Researcher: The target is small ribosomal subunit protein uS15 from Staphylococcus aureus: MAISQERKNEIIKEYRVHETDTGSPEVQIAVLTAEINAVNEHLRTHKKDHHSRRGLLKMVGRRRHLLNYLRSKDIQRYRELIKSLGIRR

The starting binder is a nanobody: DVQLVESGGGLVQAGGSLRLSCAASGFTVSTGRYYWGRQAPGKGREWVSGINLVFEFTAYASSVKGRFTISRDNAKNTLYLQMNNLKPEDTALYYCARREGFRGGLKYWGQGTQVTVSS

Predicted complex (target, then binder):
């Protein structure tokens, strides 16, 4: 269950740290958060979709790794990002 | 071309209510990150409430939580700040703003609308 390219582009525009940024931790984590939210919403009504559930677990793990990386690199960037995404860790 | 215009301010007694509007032109408010700030006379700017339309959540400063509600109306391309149980310390120039990009400063912000709360 992937988000649309239009939505992905919107998220990149909102979370890029400079105009040409497509791969910063901020962007990657924001895109993953949107994909995680979409799969979570899908699974609320499709409990038996084990492929999507496995994909969700992979995305959560990857986001955690990126968040840990960002936290170790720059605690202020990390704090600002988790506040902006509405996540608590 | 890109503008945010606040309205709805005025003089109100303590305990009263006002609804501020932030009309956008030159872009749509269907996505993005927006907030209301305020500036009291002789003081710095204070963040009041924000709405994240990318991930669909709201946040509030502790001083206004439970009294103020931020919302949007996509059809009218307008954001709102419903202010209830107003206090004299809420007196300020209220403005709305839009951030663009993650670590940039304010990108667009309006002229503001004055709210005065009498005791």
């Amino acid at each position: 269950m992937a988000i649309s390219q239009e939505r992905k582009n919107e998220i990149i525009k909102e979370y890029r740290v400079h105009e040409t940024d497509t791969g910063s931790p901020e962007v990657q984590i924001a895109v993953l958060t949107a994909e995680i939210n979409a799969v979570n919403e899908h699974l609320r009504t499709h409990k038996k979709d084990h492929h999507s559930r496995r994909g969700l677990l992979k995305m959560v793990g990857r986001r955690r790794h990126l968040l840990n990386y960002l936290r170790s690199k720059d605690i202020q960037r990390y704090r600002e990002l988790i506040k902006s995404l509405g996540i608590r860790r | 071309d890109v503008q945010l215009v606040e309205s709805g301010g005025g003089l109100v007694q303590a305990g009263g209510s006002l609804r501020l509007s932030c009309a956008a032109s030159g872009f749509t408010v269907s996505t993005g990150r927006y907030y209301w700030g305020r500036q009291a006379p002789g003081k710095g700017r204070e963040w009041v409430s924000g709405i994240n339309l990318v991930f669909e959540f709201t946040a509030y400063a502790s001083s206004v939580k439970g009294r103020f509600t931020i919302s949007r109306d996509n059809a009218k391309n307008t954001l709102y700040l419903q202010m209830n149980n107003l206090k004299p310390e809420d007196t300020a120039l209220y403005y709305c703003a839009r951030r663009e990009g993650f670590r940039g400063g304010l990108k667009y912000w309006g002229q503001g609308t004055q709210v005065t709360v009498s005791s």

How does it sit on the target?

Modeller: It lies against several helices and their adjoining loops. In CDR1, T31 rests on target E10, while R33 forms a salt bridge with target E14, as does R98 from CDR3. In CDR2, N52 hydrogen-bonds to target Y15 and S84, beside F55, which covers a largely nonpolar patch. F102 in CDR3 lies among target Y15, V17 and L81. Numbering runs sequentially along each chain, not by an antibody scheme. Every structure and outcome here is a computed prediction, with nothing measured in a lab.

Researcher: What does N52A do?

Modeller: Computed binding goes down sharply, so N52 stays. Its amide hydrogen-bonds to target Y15 and the backbone of target S84, which alanine's methyl group cannot do. The mutant has no reliable predicted placement, suggesting that these bonds help anchor the binder.

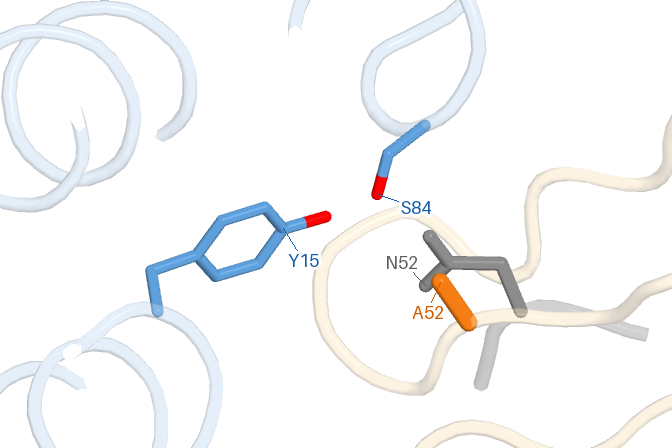
N52A beside target Y15 and S84, with the old side chain gray, the new one orange and target residues blue. Dashes in these pictures mark polar contacts in a single prediction; the text goes by what most predictions agree on, which may be fewer bonds.

Researcher: And T31H, in CDR1?

Modeller: Computed binding is about the same, and the baseline stands. Threonine rests against target E10, whereas histidine only grazes target E10 and E14. That packing seems to contribute little.

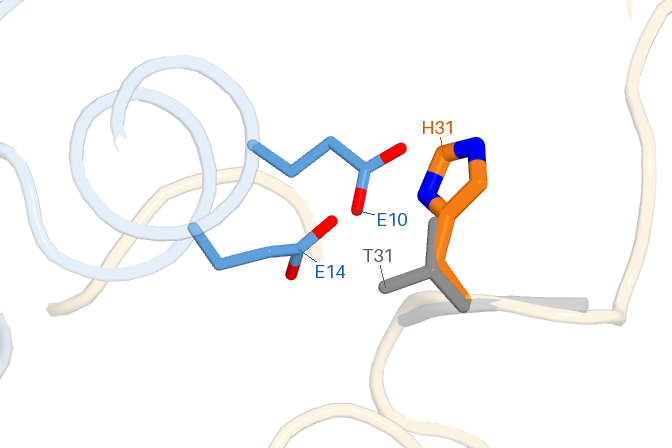
T31H with target E10 and E14.

Researcher: How does R33Q fare?

Modeller: Computed binding goes down, so arginine is retained. R33 pairs with the negative charge of target E14 and hydrogen-bonds to its backbone. The shorter, neutral glutamine bonds to target S84 instead, and binder F102 also loses its backbone bond to target E14 and some packing. Arginine may therefore help seat the neighbouring loop as well as supply charge.

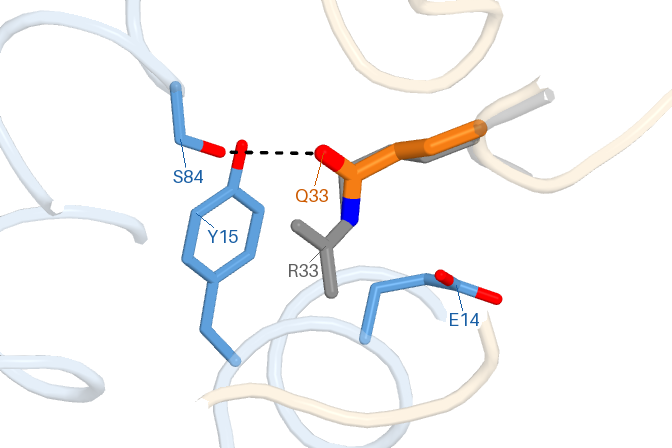
R33Q with target E14, Y15 and S84.

Researcher: What about T31K?

Modeller: There is no real change in computed binding, and the replacement is not kept. Lysine turns the contact with target E10 into a salt bridge. Elsewhere, binder F55 trades target A30 for I11, and binder F102 loses its backbone bond to target E14. The changes may cancel, or the bridge may be worth little in competition with water.

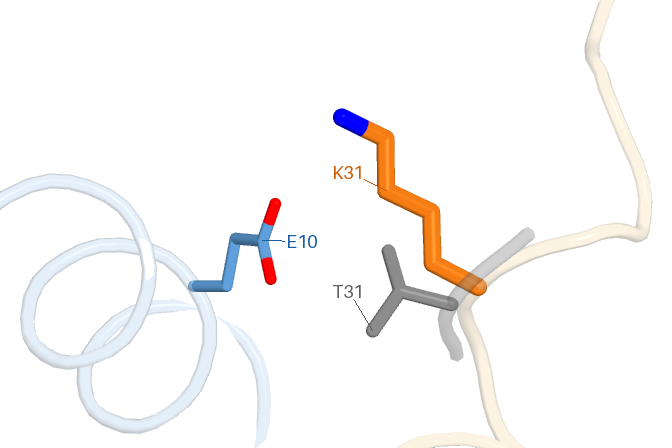
T31K beside target E10.

Researcher: What happens with F102M, in CDR3?

Modeller: Computed binding goes up, and this mutant becomes the baseline. Methionine keeps phenylalanine's contacts with target Y15, V17, E26, E80 and S84, and its backbone bond to R16, but loses L81. The backbone bond to target E14 passes to binder G101, while binder R103 gives up its salt bridge with target E80. A flexible nonpolar chain may let the loop settle better than a rigid ring does.

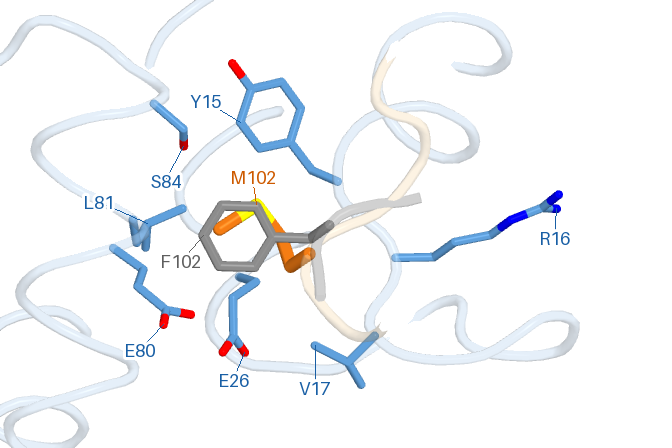
F102M among target Y15, R16, V17, E26, E80, L81 and S84.

Researcher: On that baseline, what does F57N+G105L give?

Modeller: Computed binding holds about level, so the pair is not adopted. Binder F57 lies against target L85 and G86, and asparagine swaps that packing for a hydrogen bond to the L85 backbone. Leucine at 105 reaches target R16 and H18, where glycine has no lasting contact. A gain could be offsetting a loss, or both replacements could be neutral.

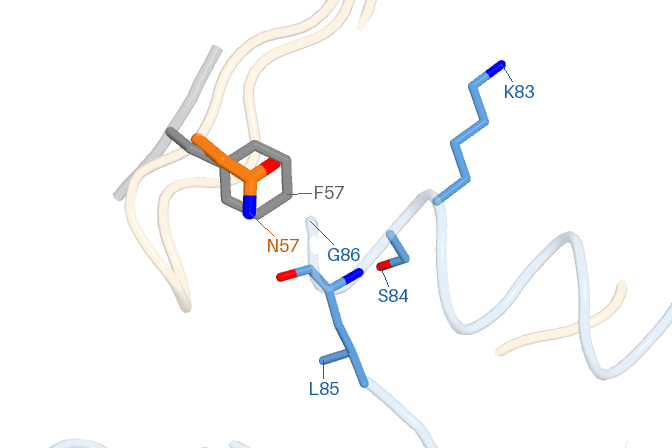
F57N with target K83, S84, L85 and G86.

Researcher: And V54I+M102L?

Modeller: Computed binding goes down, leaving the baseline as it is. Isoleucine keeps valine's contacts with target R7 and E14 and adds I11 and Y15. Leucine retains target Y15, R16 and E26 but loses methionine's contacts with V17, E80 and S84. Its branched shape may fit that surface less well, although either replacement could be responsible.

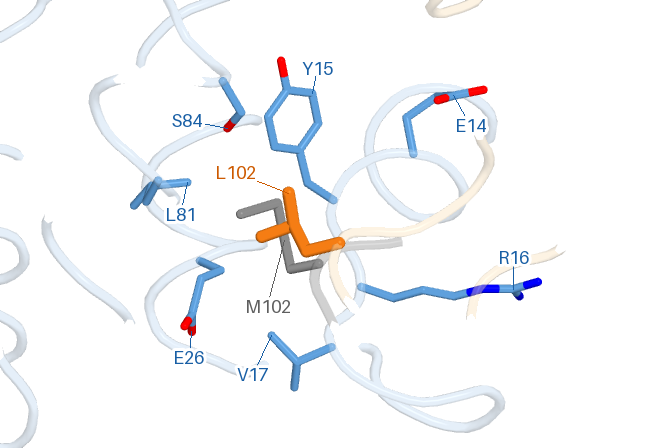
M102L among target E14, Y15, R16, V17, E26, L81 and S84.

Researcher: What comes of F57Y+G101M?

Modeller: This pair sends computed binding down and is dropped. Tyrosine keeps phenylalanine's contact with target G86 but not L85. Methionine reaches target R16, H18 and E19, but glycine's backbone bond to target E14 disappears. The added packing may not repay the loss of a close backbone fit, though the two replacements cannot be separated.

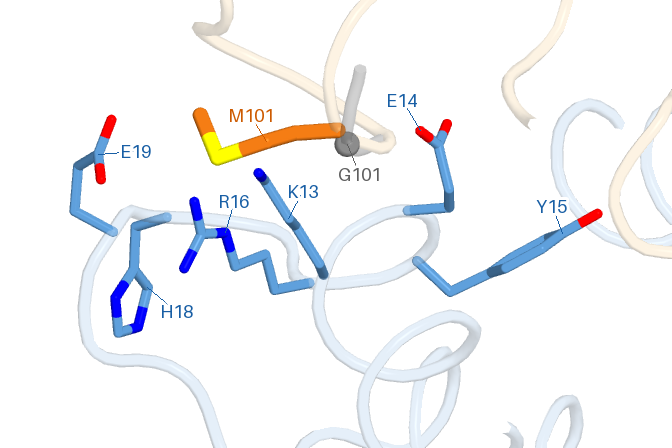
G101M with target K13, E14, Y15, R16, H18 and E19.

Researcher: How about L53V+G105L?

Modeller: Computed binding goes up, and both replacements join F102M in the baseline. Neither leucine nor valine at 53 touches the target consistently. Unlike glycine, L105 lies against target R16 and H18. Binder E100 also gains contact with target K13 and a salt bridge to target R16, and binder R103 gains a backbone hydrogen bond with target E80. The broader CDR3 contact is a plausible cause, but G105L brings no gain alongside F57N, so an indirect effect of V53 remains possible.

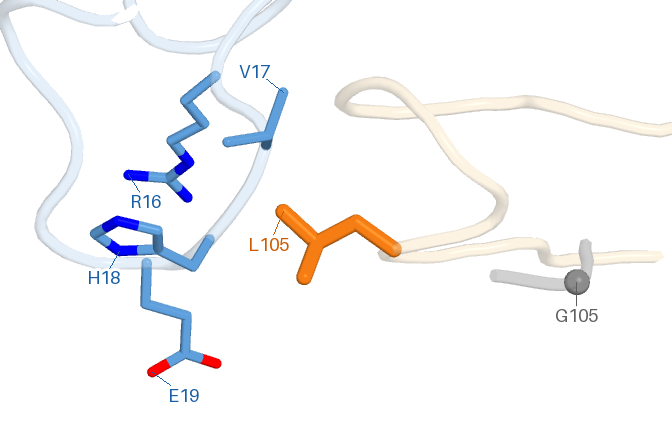
G105L near target R16, V17, H18 and E19, with the old binder laid onto the new pose.

Researcher: What does T31H+F55L do?

Modeller: Computed binding goes down a long way, and neither is kept. Histidine preserves the hydrogen bond that T31 now makes to target E10. Leucine keeps phenylalanine's contacts with target Y15, A34 and L85 but loses T33, and binder E100 lets go of target K13 and R16. Since T31H alone changes little in the starting design, losing the broad aromatic ring at 55 is the likelier cause.

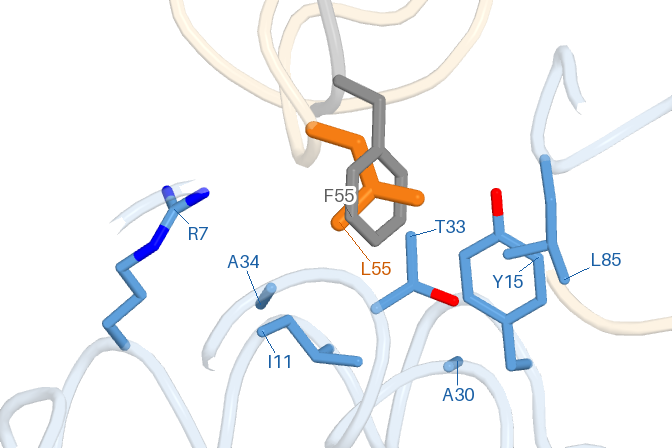
F55L among target R7, I11, Y15, A30, T33, A34 and L85.

Researcher: And T31R?

Modeller: Computed binding hardly moves, so threonine stays. Arginine exchanges the hydrogen bond to target E10 for a salt bridge with target E6. Binder E100 switches its bridge from target R16 to K13, and binder R99 gains one with target E80. As with lysine here, extra charge pairing brings no clear benefit.

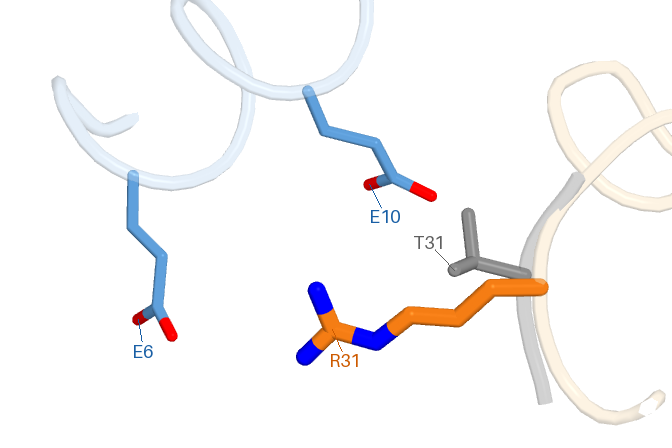
T31R with target E6 and E10.

Researcher: What is the effect of E100I?

Modeller: Computed binding goes up slightly, and I100 enters the baseline. Isoleucine keeps glutamate's contact with target K13 while giving up the salt bridge to target R16, and binder F55 picks up target A30. That bridge appears dispensable, but the contacts do not clearly explain the small gain.

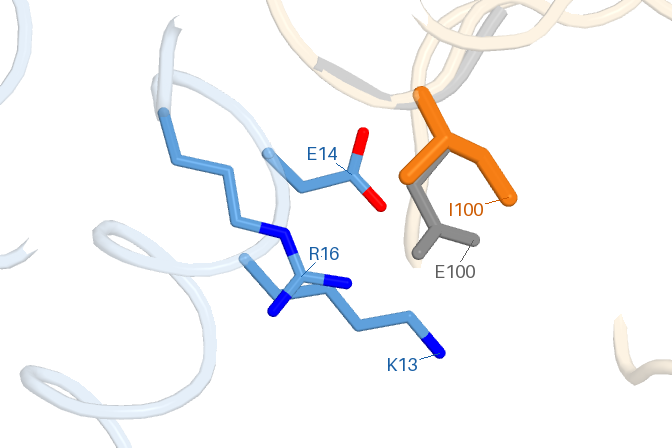
E100I with target K13, E14 and R16.

Researcher: And I100Q, at the same position?

Modeller: Computed binding is essentially unchanged, so isoleucine remains. Glutamine still leans on target K13 and adds packing and a hydrogen bond with target E14, while binder F55 loses target A30. Because polar glutamine matches isoleucine, the small gain over glutamate may come from removing a negative charge near target E14 rather than from adding nonpolar surface.

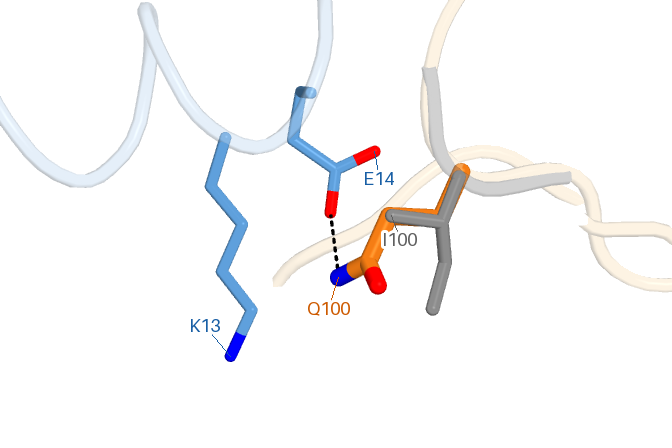
I100Q with target K13 and E14.

Researcher: How does R33H+G101N fare?

Modeller: Computed binding goes down steeply, and the baseline stands. Histidine stays against target Y15 and hydrogen-bonds to it, but loses arginine's salt bridge and hydrogen bond with target E14. Asparagine touches target R16 and loses glycine's backbone bond to that same E14. The blame cannot be divided, but the other mutants at 33 and 101 also give up bonds to target E14 and fare worse.

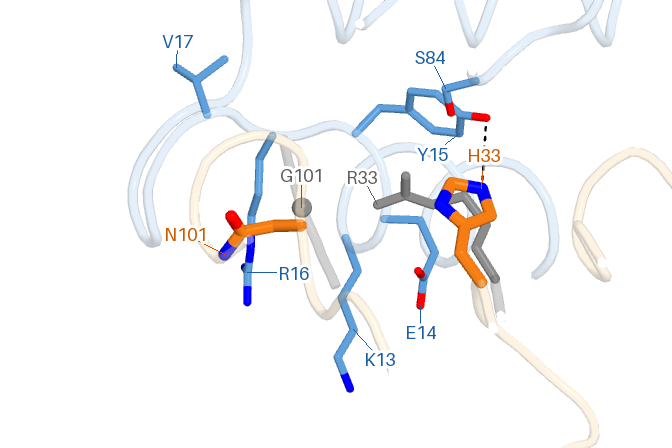
R33H+G101N with target K13, E14, Y15, R16, V17 and S84.

Researcher: Which design is best overall?

Modeller: The one carrying L53V+E100I+F102M+G105L, whose computed binding is far above the starting design's and whose interface is predicted with confidence: DVQLVESGGGLVQAGGSLRLSCAASGFTVSTGRYYWGRQAPGKGREWVSGINVVFEFTAYASSVKGRFTISRDNAKNTLYLQMNNLKPEDTALYYCARRIGMRGLLKYWGQGTQVTVSS

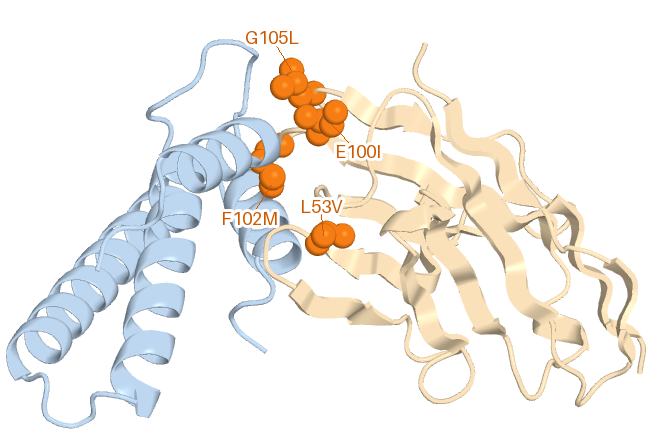
The whole final complex, with the target pale blue, the binder pale orange and side chains that differ from the start as orange spheres.

Researcher: So what does this target want from a binder?

Modeller: The predictions favor a polar grip on target E14 and Y15, flanked by nonpolar packing. Binder R33 and R98 supply positive charge to target E14, and binder G101 bonds to its backbone. The amide of binder N52 links target Y15 and S84. Beside these, the predictions favor an aromatic ring at binder 55, over target I11, Y15, A30, T33, A34 and L85, and a flexible methionine at binder 102.

Elsewhere on the binder, leucine at 105 is favored together with valine at 53, and an uncharged residue at 100 is slightly preferred. Position 31 tolerates histidine, lysine and arginine without benefit. The predictions argue against removing the amide at 52 or the arginine at 33 and, less certainly because the evidence comes from paired replacements, against shrinking F55, adding a side chain at 101 or putting leucine at 102.